A helical minibinder for a bacterial periplasmic heavy metal sensor

A phenylalanine sat at the very end of our target, a bacterial periplasmic heavy metal sensor, closing a hydrophobic tail. That tail, the neighboring helices and a region rich in aromatic residues made up the site.

The target sequence: MCQAHMTWWGPGWQYGYGTQAGCGPGSEDYWAGGAFGVRRPLRFLAFKLGLDERQVAELAQILNELKTERAQAAVDHRRTVAGFADALAGDTFDQAKADIAAELRLDSARKLRDAVVRALGRIHALLNLEQRSRLAYLIRTGTLIF

The starting binder, 67 residues in four helices: DDEEEFEEFMRNDDGFFRFYRRYVRENPDEDEEEILLAFLALFLSLYLNPDPREVFRRFIRFLRRRR

The predicted pose of the binder on its target:
């Protein structure tokens, strides 16, 4: 299958590497790291909300950083699972392998936590008071999920 | 049917815009800025969560509960 299941959303950890090499329809700006680096839906929403071009670029940068961290977390998760499985597979429980896998899980969670907090702070700086309040409501109701 | 809508929504940029435009057309009395922020929240959630089906499902439930 030449056509990767590329989408406009989410972390990119599986679109180019996990399925097909080099085939990325509809996400050229996304991978090319071009001057804009901004997907059309994001640009549309941000401009309609009153963000100028510089602020849209900042929002895109925030999301790219989150994408990178989520992609690393997916790698860390697979390695953690493999490490726990390896610890169980032998004649005796391999405590050292289990400890390494457990520490990787903790480190991964810590990195994601820090990335989310940074992102929220930077997003807060881009929004006005009413927009912040409405976004906070969406977090409280579970519509925006981490 | 929700699965088909999810796949279409996620397929490409046009999928997003078709869903957005249909929602706005079907809900003419809703405040535009609230709609924009809800869709921004959806967009952010897709970047923050590795399970886009769950994100979309929760978003659809949110839209239905606004009534």
């Amino acid at each position: 299958m030449c056509q990767a299941h590329m989408t406009w959303w989410g972390p990119g950890w599986q679109y180019g590497y996990g399925t097909q090499a080099g085939c990325g329809p509809g996400s050229e700006d996304y991978w090319a790291g071009g001057a804009f680096g901004v997907r059309r839906p994001l640009r549309f929403l941000a401009f309609k909300l009153g963000l100028d071009e510089r602020q849209v670029a900042e929002l895109a940068q925030i999301l790219n950083e989150l994408k990178t961290e989520r992609a690393q977390a997916a790698v860390d998760h697979r390695r953690t699972v493999a490490g726990f499985a390896d610890a169980l597979a032998g004649d005796t429980f391999d405590q050292a392998k289990a400890d390494i896998a457990a520490e990787l899980r903790l480190d991964s969670a810590r990195k994601l936590r820090d990335a989310v907090v940074r992102a929220l702070g930077r997003i807060h700086a881009l929004l006005n008071l009413e927009q912040r309040s409405r976004l906070a409501y969406l977090i409280r109701t579970g519509t925006l999920i981490f | 049917d929700d699965e088909e809508e999810f796949e279409e929504f996620m397929r490409n940029d046009d999928g997003f815009f078709r869903f957005y435009r249909r929602y706005v057309r079907e809900n003419p009395d809703e405040d535009e800025e609230e709609i924009l922020l809800a869709f921004l929240a959806l967009f952010l959630s897709l970047y923050l969560n590795p399970d886009p089906r769950e994100v979309f499902r929760r978003f659809i439930r949110f839209l239905r509960r606004r009534r």

Every structure here was modeled, and every effect on binding is an estimate that no experiment has checked. Each variant was built on, and compared with, the best design so far, the incumbent.

We begin in the binder's third helix, with arginine in place of Leu37 and isoleucine in place of Leu48. The pair was predicted to weaken binding. Leu37 had rested against the target's Leu49, Gln131 and Arg134; arginine lost Gln131 and brought its positive charge close to Arg134. Isoleucine kept the target's terminal Phe146 but traded Leu66 and a backbone hydrogen bond with Arg70 for Val116. The binder also shifted. Charge repulsion was a plausible cause, though the replacements were not separated here.

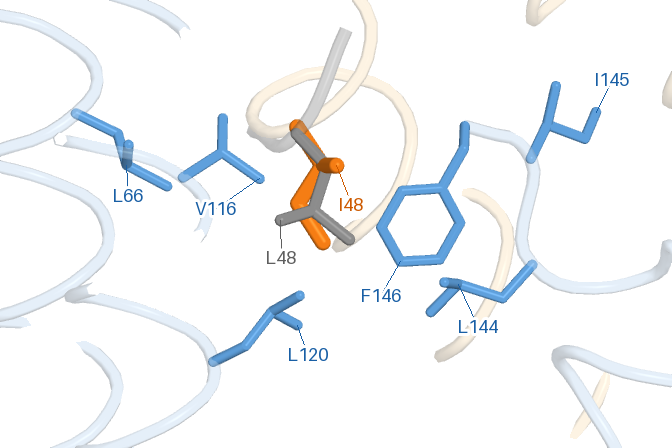
Isoleucine in place of Leu48 near target Leu66, Val116 and Phe146, with the old side chain gray, the new one orange and target residues blue. Dashes in these pictures mark polar contacts in a single prediction; the text counts only contacts that most of the models share.

Valine in place of Phe16, in the second helix, together with aspartate in place of Glu32, in the third, ranked far lower. Phe16 had touched the target's Trp8, Pro41 and Leu45, and Glu32 had formed a salt bridge with its Lys48. Both side chains became shorter, and no reliable bound arrangement emerged.

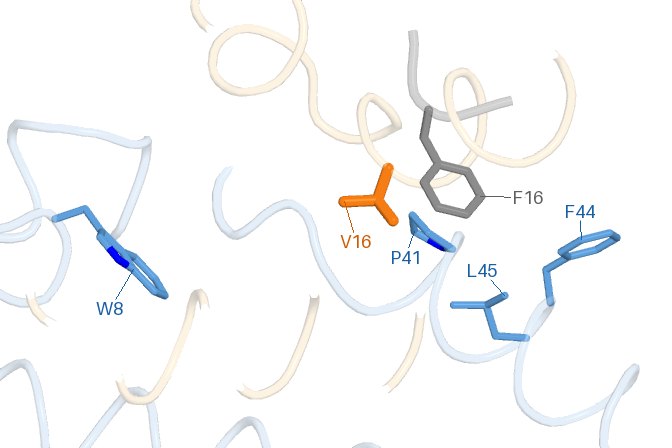
Valine in place of Phe16, with target Trp8, Pro41, Phe44 and Leu45.

Valine in place of Phe16 was then tried alone, and was predicted to be strongly deleterious. Again the binder could not be placed with confidence, so this replacement sufficed to explain the previous result. Presumably valine was too short to cover the hydrophobic surface beneath the ring.

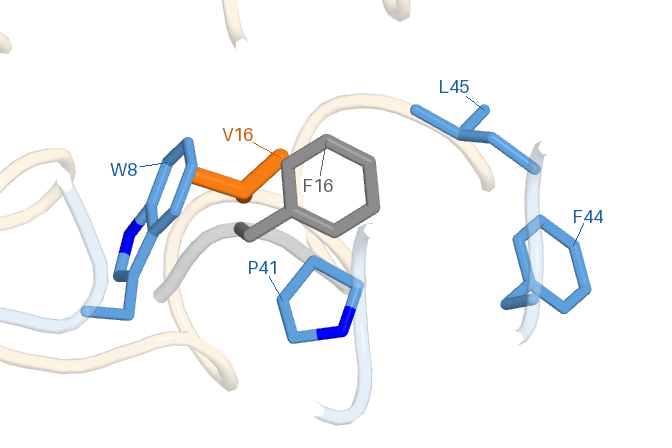
Valine in place of Phe16, laid onto the earlier pose beside target Trp8, Pro41 and Leu45.

Leucine in place of Phe16, with tyrosine in place of Phe62 in the fourth helix, was predicted to destabilize the complex greatly. Leucine retained only the target's Pro41, while tyrosine kept Thr143 and lost Leu138. The binder's Asp13 also stopped nestling against Arg40 and Pro41. This fitted a need for a large ring at position 16, although tyrosine may have shared the blame.

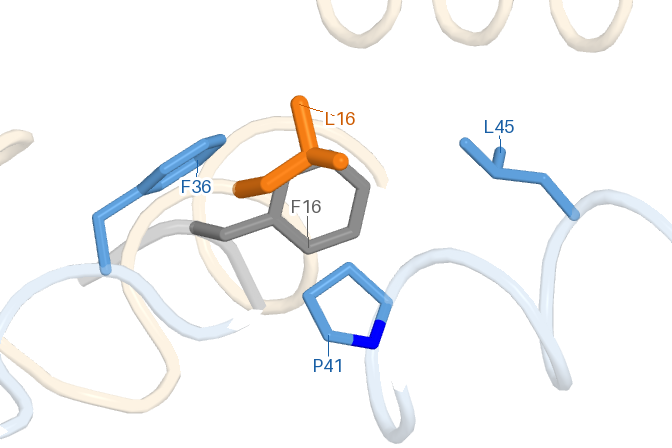
Leucine in place of Phe16, with target Phe36, Pro41 and Leu45.

Next came phenylalanine in place of Tyr20, in the second helix, and glycine in place of Leu40, in the third. This variant ranked much lower. The ring at 20 still met the target's Phe44, but glycine gave up the contact with Leu49 and only grazed Phe44 and Leu45. The binder moved, losing polar links to Lys48 and Gln131. Glycine, which leaves a cavity and favors helices poorly, was the likelier cause.

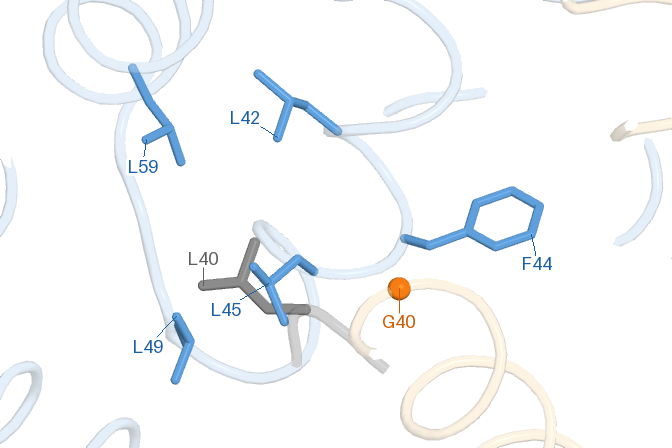
Glycine in place of Leu40, with target Phe44, Leu45 and Leu49.

Aspartate in place of Glu34 and isoleucine in place of Leu46, both in the third helix, were together predicted to be neutral. Aspartate stayed against the target's Arg134 and added a salt bridge, and isoleucine met Trp9 as leucine had. The binder's Pro50 lost Trp13. These conservative replacements brought no net gain, and the incumbent stayed.

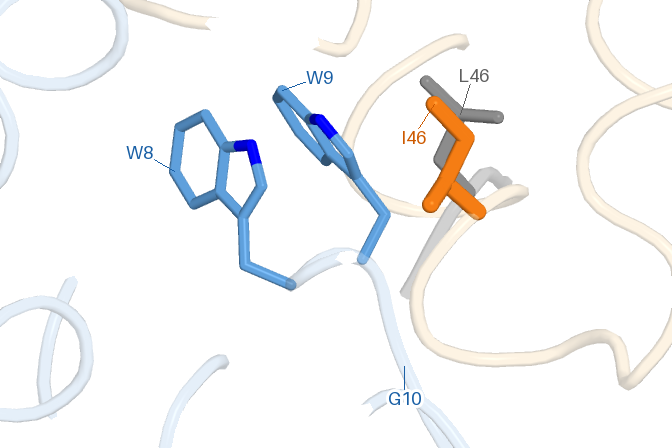
Isoleucine in place of Leu46, with target Trp8, Trp9 and Gly10.

With asparagine in place of Val55, in the fourth helix, binding was predicted to weaken. Valine had leaned on Ile145 in the target's tail. Asparagine instead hydrogen-bonded to that residue's backbone, while the binder shifted and its Ser45 lost hydrogen bonds to the backbone of Thr143 and Ile145. The new bond apparently did not repay what it displaced.

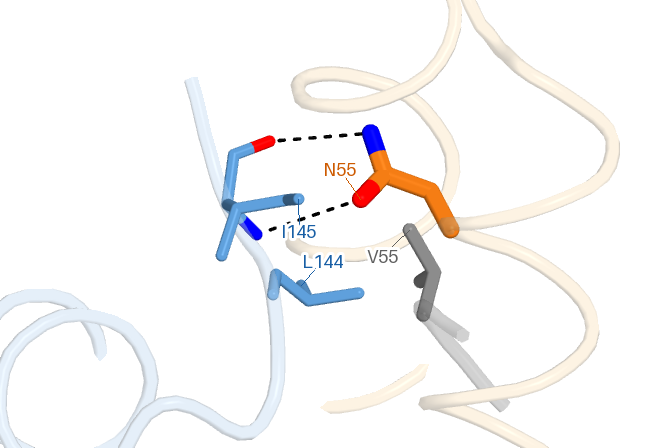
Asparagine in place of Val55, with target Leu144 and Ile145.

Tyrosine in place of Asn12, in the binder's first loop, and tyrosine in place of Leu46 gave a variant that ranked lower. Position 12 went from brushing the target's Trp8 to lying against Tyr30. Position 46 left Trp9 and made a backbone hydrogen bond with Arg70. The binder was repositioned, perhaps to accommodate the added bulk, but neither tyrosine was tested alone.

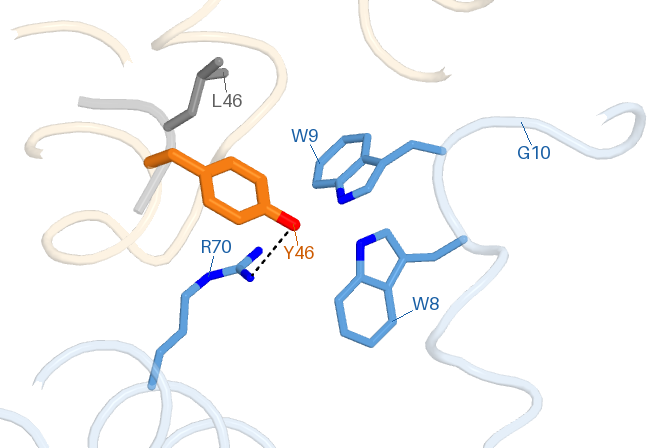
Tyrosine in place of Leu46, with target Trp8, Trp9 and Arg70.

Tryptophan in place of Phe17, in the second helix, was predicted to be deleterious. The larger ring met the same target residues, Arg40, Pro41 and Phe44. The binder's Pro50 lost Trp13, but that had also happened in the neutral variant, so the contacts offered no clear explanation.

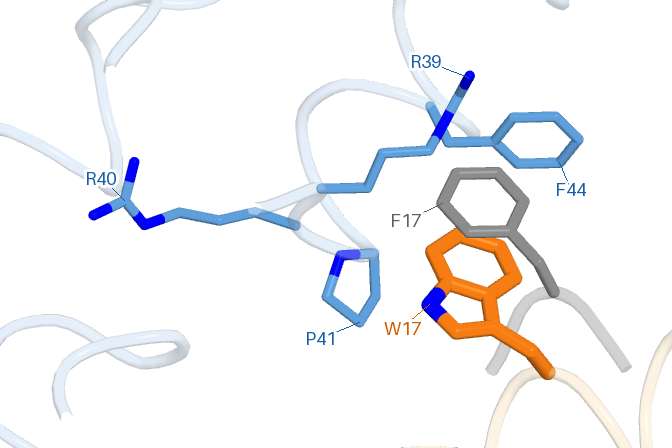
Tryptophan in place of Phe17, with target Arg40, Pro41 and Phe44.

Glycine in place of Asp31, in the loop before the third helix, left the ranking essentially unchanged, and was not kept. A salt bridge with the target's Arg134 disappeared, with no lasting contact to replace it. That bridge evidently contributed little, as is common for charge pairs that compete with water.

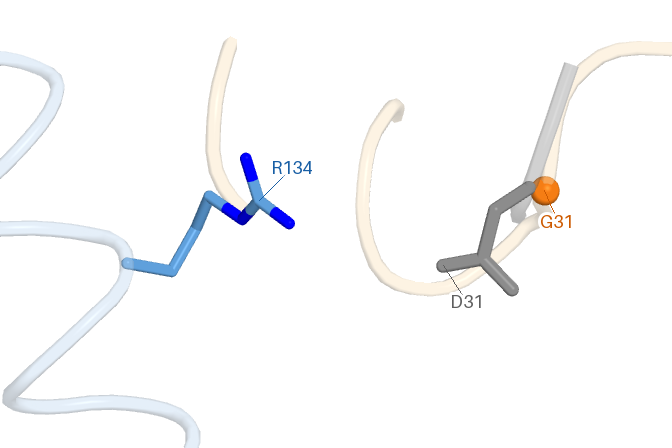
Glycine in place of Asp31, with target Arg134.

Glutamate in place of Ser45, in the third helix, was predicted to destabilize the complex severely. The small serine had hydrogen-bonded to the backbone of the target's Thr143 and Ile145; with glutamate, no dependable pose was found. A longer, charged side chain probably could not fit there, nor donate a hydrogen bond as a hydroxyl can.

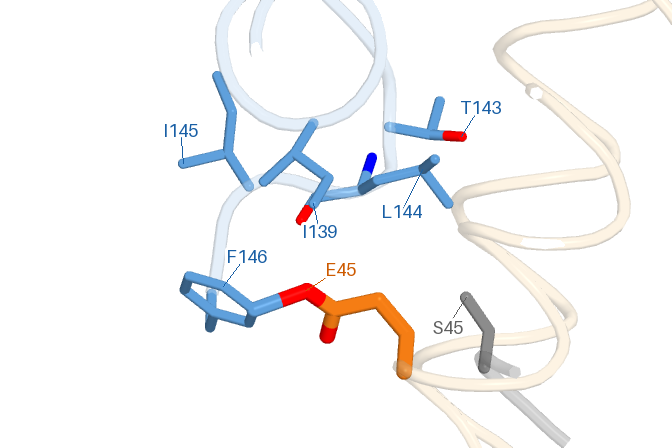
Glutamate in place of Ser45, with target Thr143, Leu144 and Ile145.

Arginine in place of Leu48 ranked far below the incumbent. Leucine had sat against the target's Leu66 and Phe146, and the variant yielded no trustworthy complex. The likely problem was a charge pushed into a hydrophobic site, with the target's positive Arg70 nearby.

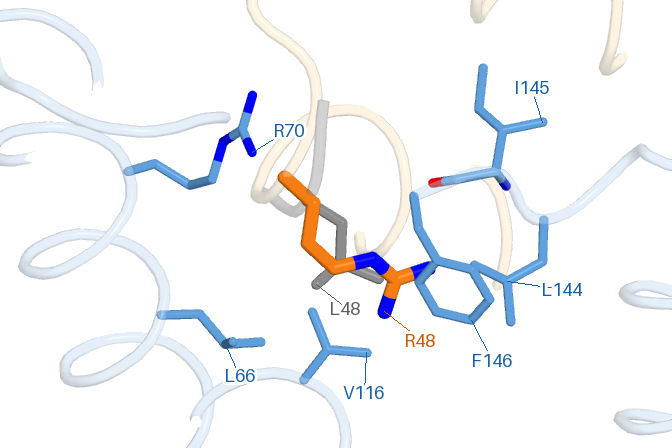
Arginine in place of Leu48, laid onto the earlier pose beside target Leu66, Arg70 and Phe146.

Lysine in place of Leu37 was predicted to weaken binding. It kept the target's Leu49 but lost Gln131 and Arg134. As with arginine here, the binder shifted, Glu33 lost its hydrogen bond to Gln131, and Leu44 left the target's Ile123. The resemblance suggested that a positive side chain suits this spot beside Arg134 poorly.

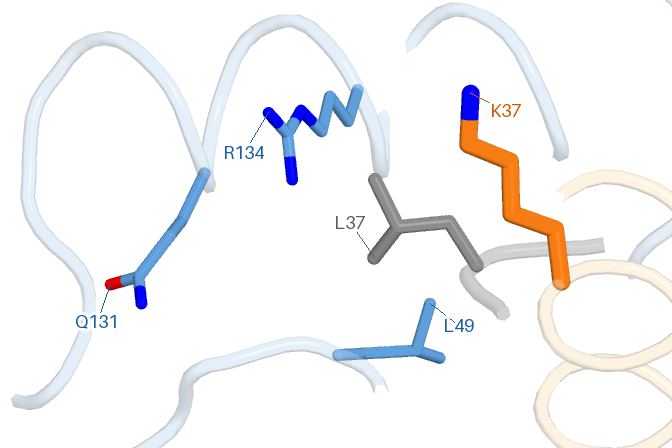
Lysine in place of Leu37, with target Leu49, Gln131 and Arg134.

Alanine in place of Leu36, in the third helix, and histidine in place of Asn49, in the following loop, were predicted to strengthen binding. Alanine still reached the target's Lys48 and Leu49, while histidine kept Ile145 and added Phe146. Elsewhere the binder's Tyr20 gained Leu45, and Tyr47 gained Leu66. The smaller residue may have allowed a closer fit, or the ring may have held the tail better; neither was isolated. Both were carried forward in the new incumbent.

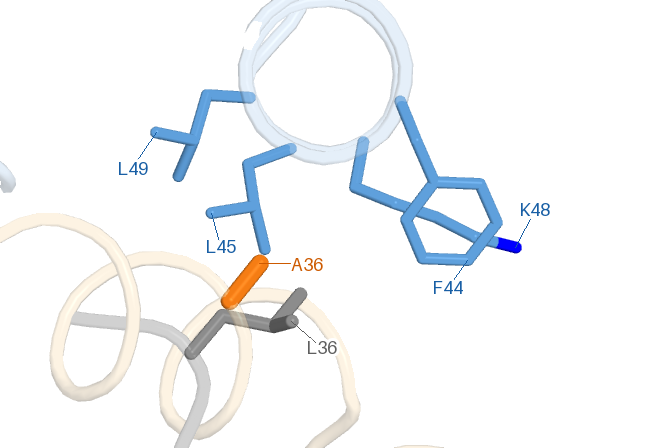
Alanine in place of Leu36, with target Phe44, Leu45, Lys48 and Leu49.

On that background, lysine in place of Tyr20 was predicted to be deleterious. Tyrosine had covered the target's Phe44 and Leu45, whereas lysine reached only Phe44, and the binder's Leu40 lost Leu49. New salt bridges elsewhere, to the target's Arg39 and Arg40, seemingly could not make up for the lost hydrophobic contact.

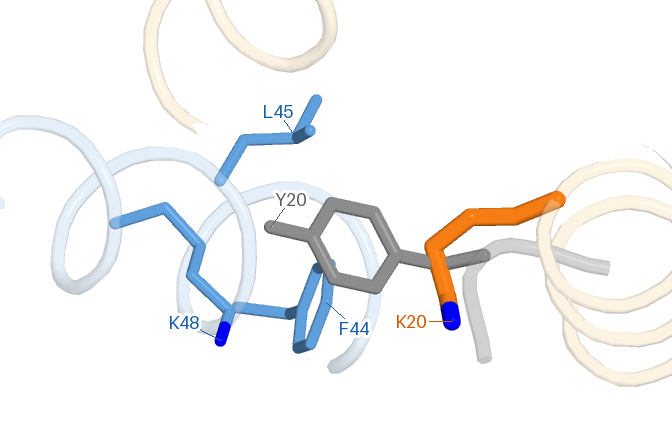
Lysine in place of Tyr20, with target Phe44, Leu45 and Lys48.

Serine in place of Glu33, in the third helix, combined with isoleucine in place of Leu46, ranked lower. Serine lost the hydrogen bond to the target's Gln131 and scarcely reached Lys48 and Leu49. Isoleucine this time lost Trp9 and found no stable partner. Its earlier presence in a neutral variant pointed toward serine, but either could have contributed.

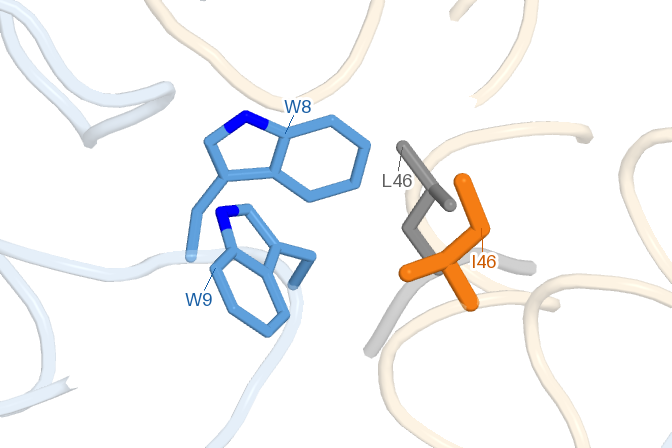
Isoleucine in place of Leu46, with target Trp8 and Trp9.

Phenylalanine in place of Met10, in the first helix, was predicted to stabilize the complex. In the incumbent, methionine had touched the target's Trp9, Tyr30 and Trp31. Phenylalanine settled against Trp31 and Phe36, and the binder's Pro52 also reached Trp31. A rigid ring plausibly suited this aromatic loop better than a flexible chain. This variant became the incumbent, retaining Ala36 and His49.

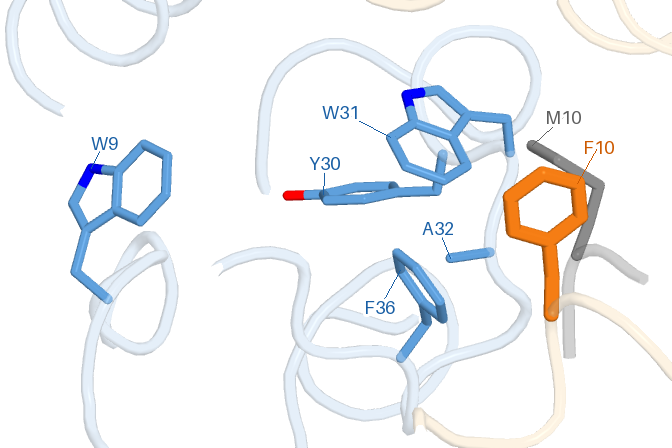
Phenylalanine in place of Met10, with target Trp9, Tyr30, Trp31 and Phe36.

Methionine in place of Phe10, together with isoleucine in place of Leu46, was predicted to weaken binding. Methionine touched the target's Tyr30 and Phe36 but not Trp31, and isoleucine only skimmed Trp31, which leucine had pressed against. The binder's Arg58 also lost a hydrogen bond to the backbone of Gly142. The result agreed with a preference for the ring at 10, though isoleucine may have added to the loss.

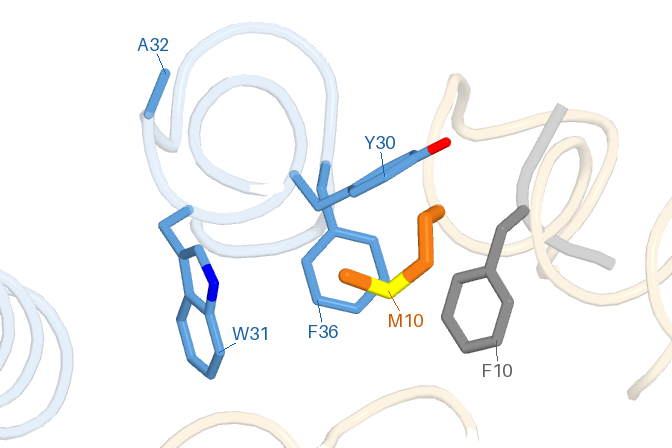
Methionine in place of Phe10, with target Tyr30, Trp31 and Phe36.

The best design overall thus carried phenylalanine in place of Met10, alanine in place of Leu36 and histidine in place of Asn49. It ranked higher than the start, with a confidently modeled interface.

Its sequence: DDEEEFEEFFRNDDGFFRFYRRYVRENPDEDEEEIALAFLALFLSLYLHPDPREVFRRFIRFLRRRR

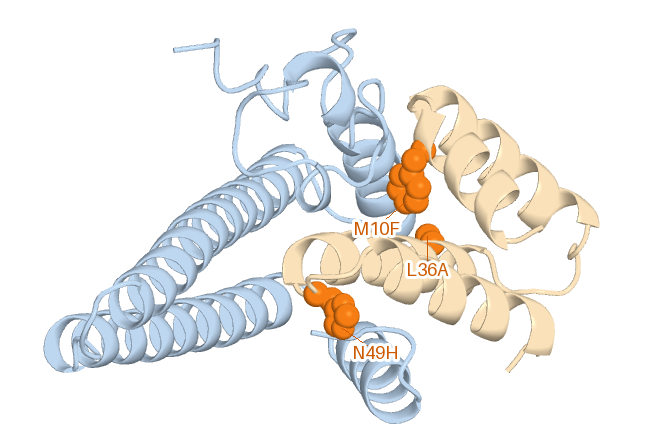
The whole final complex, with the target pale blue, the binder pale orange and the side chains that differ from the start as orange spheres.

What, then, did this target want? The predictions favored aromatic binder residues on its hydrophobic patches: Phe10 against Trp31 and Phe36, and Phe16, Phe17 and Tyr20 over the stretch from Pro41 to Leu45. They favored keeping leucines at 37 and 40 against the target's Leu49, and at 48 against Leu66 and Phe146. Along the target's tail they favored a small hydrogen-bonding side chain at binder position 45 and a nonpolar one at 55, with His49 supported only in combination with Ala36. They argued against shrinking Phe16, enlarging Phe17, and putting charge at 20, 37, 45 or 48. Added salt bridges and hydrogen bonds did not by themselves signal improvement; the models preferred a close hydrophobic fit that preserved the binder's hold on the tail.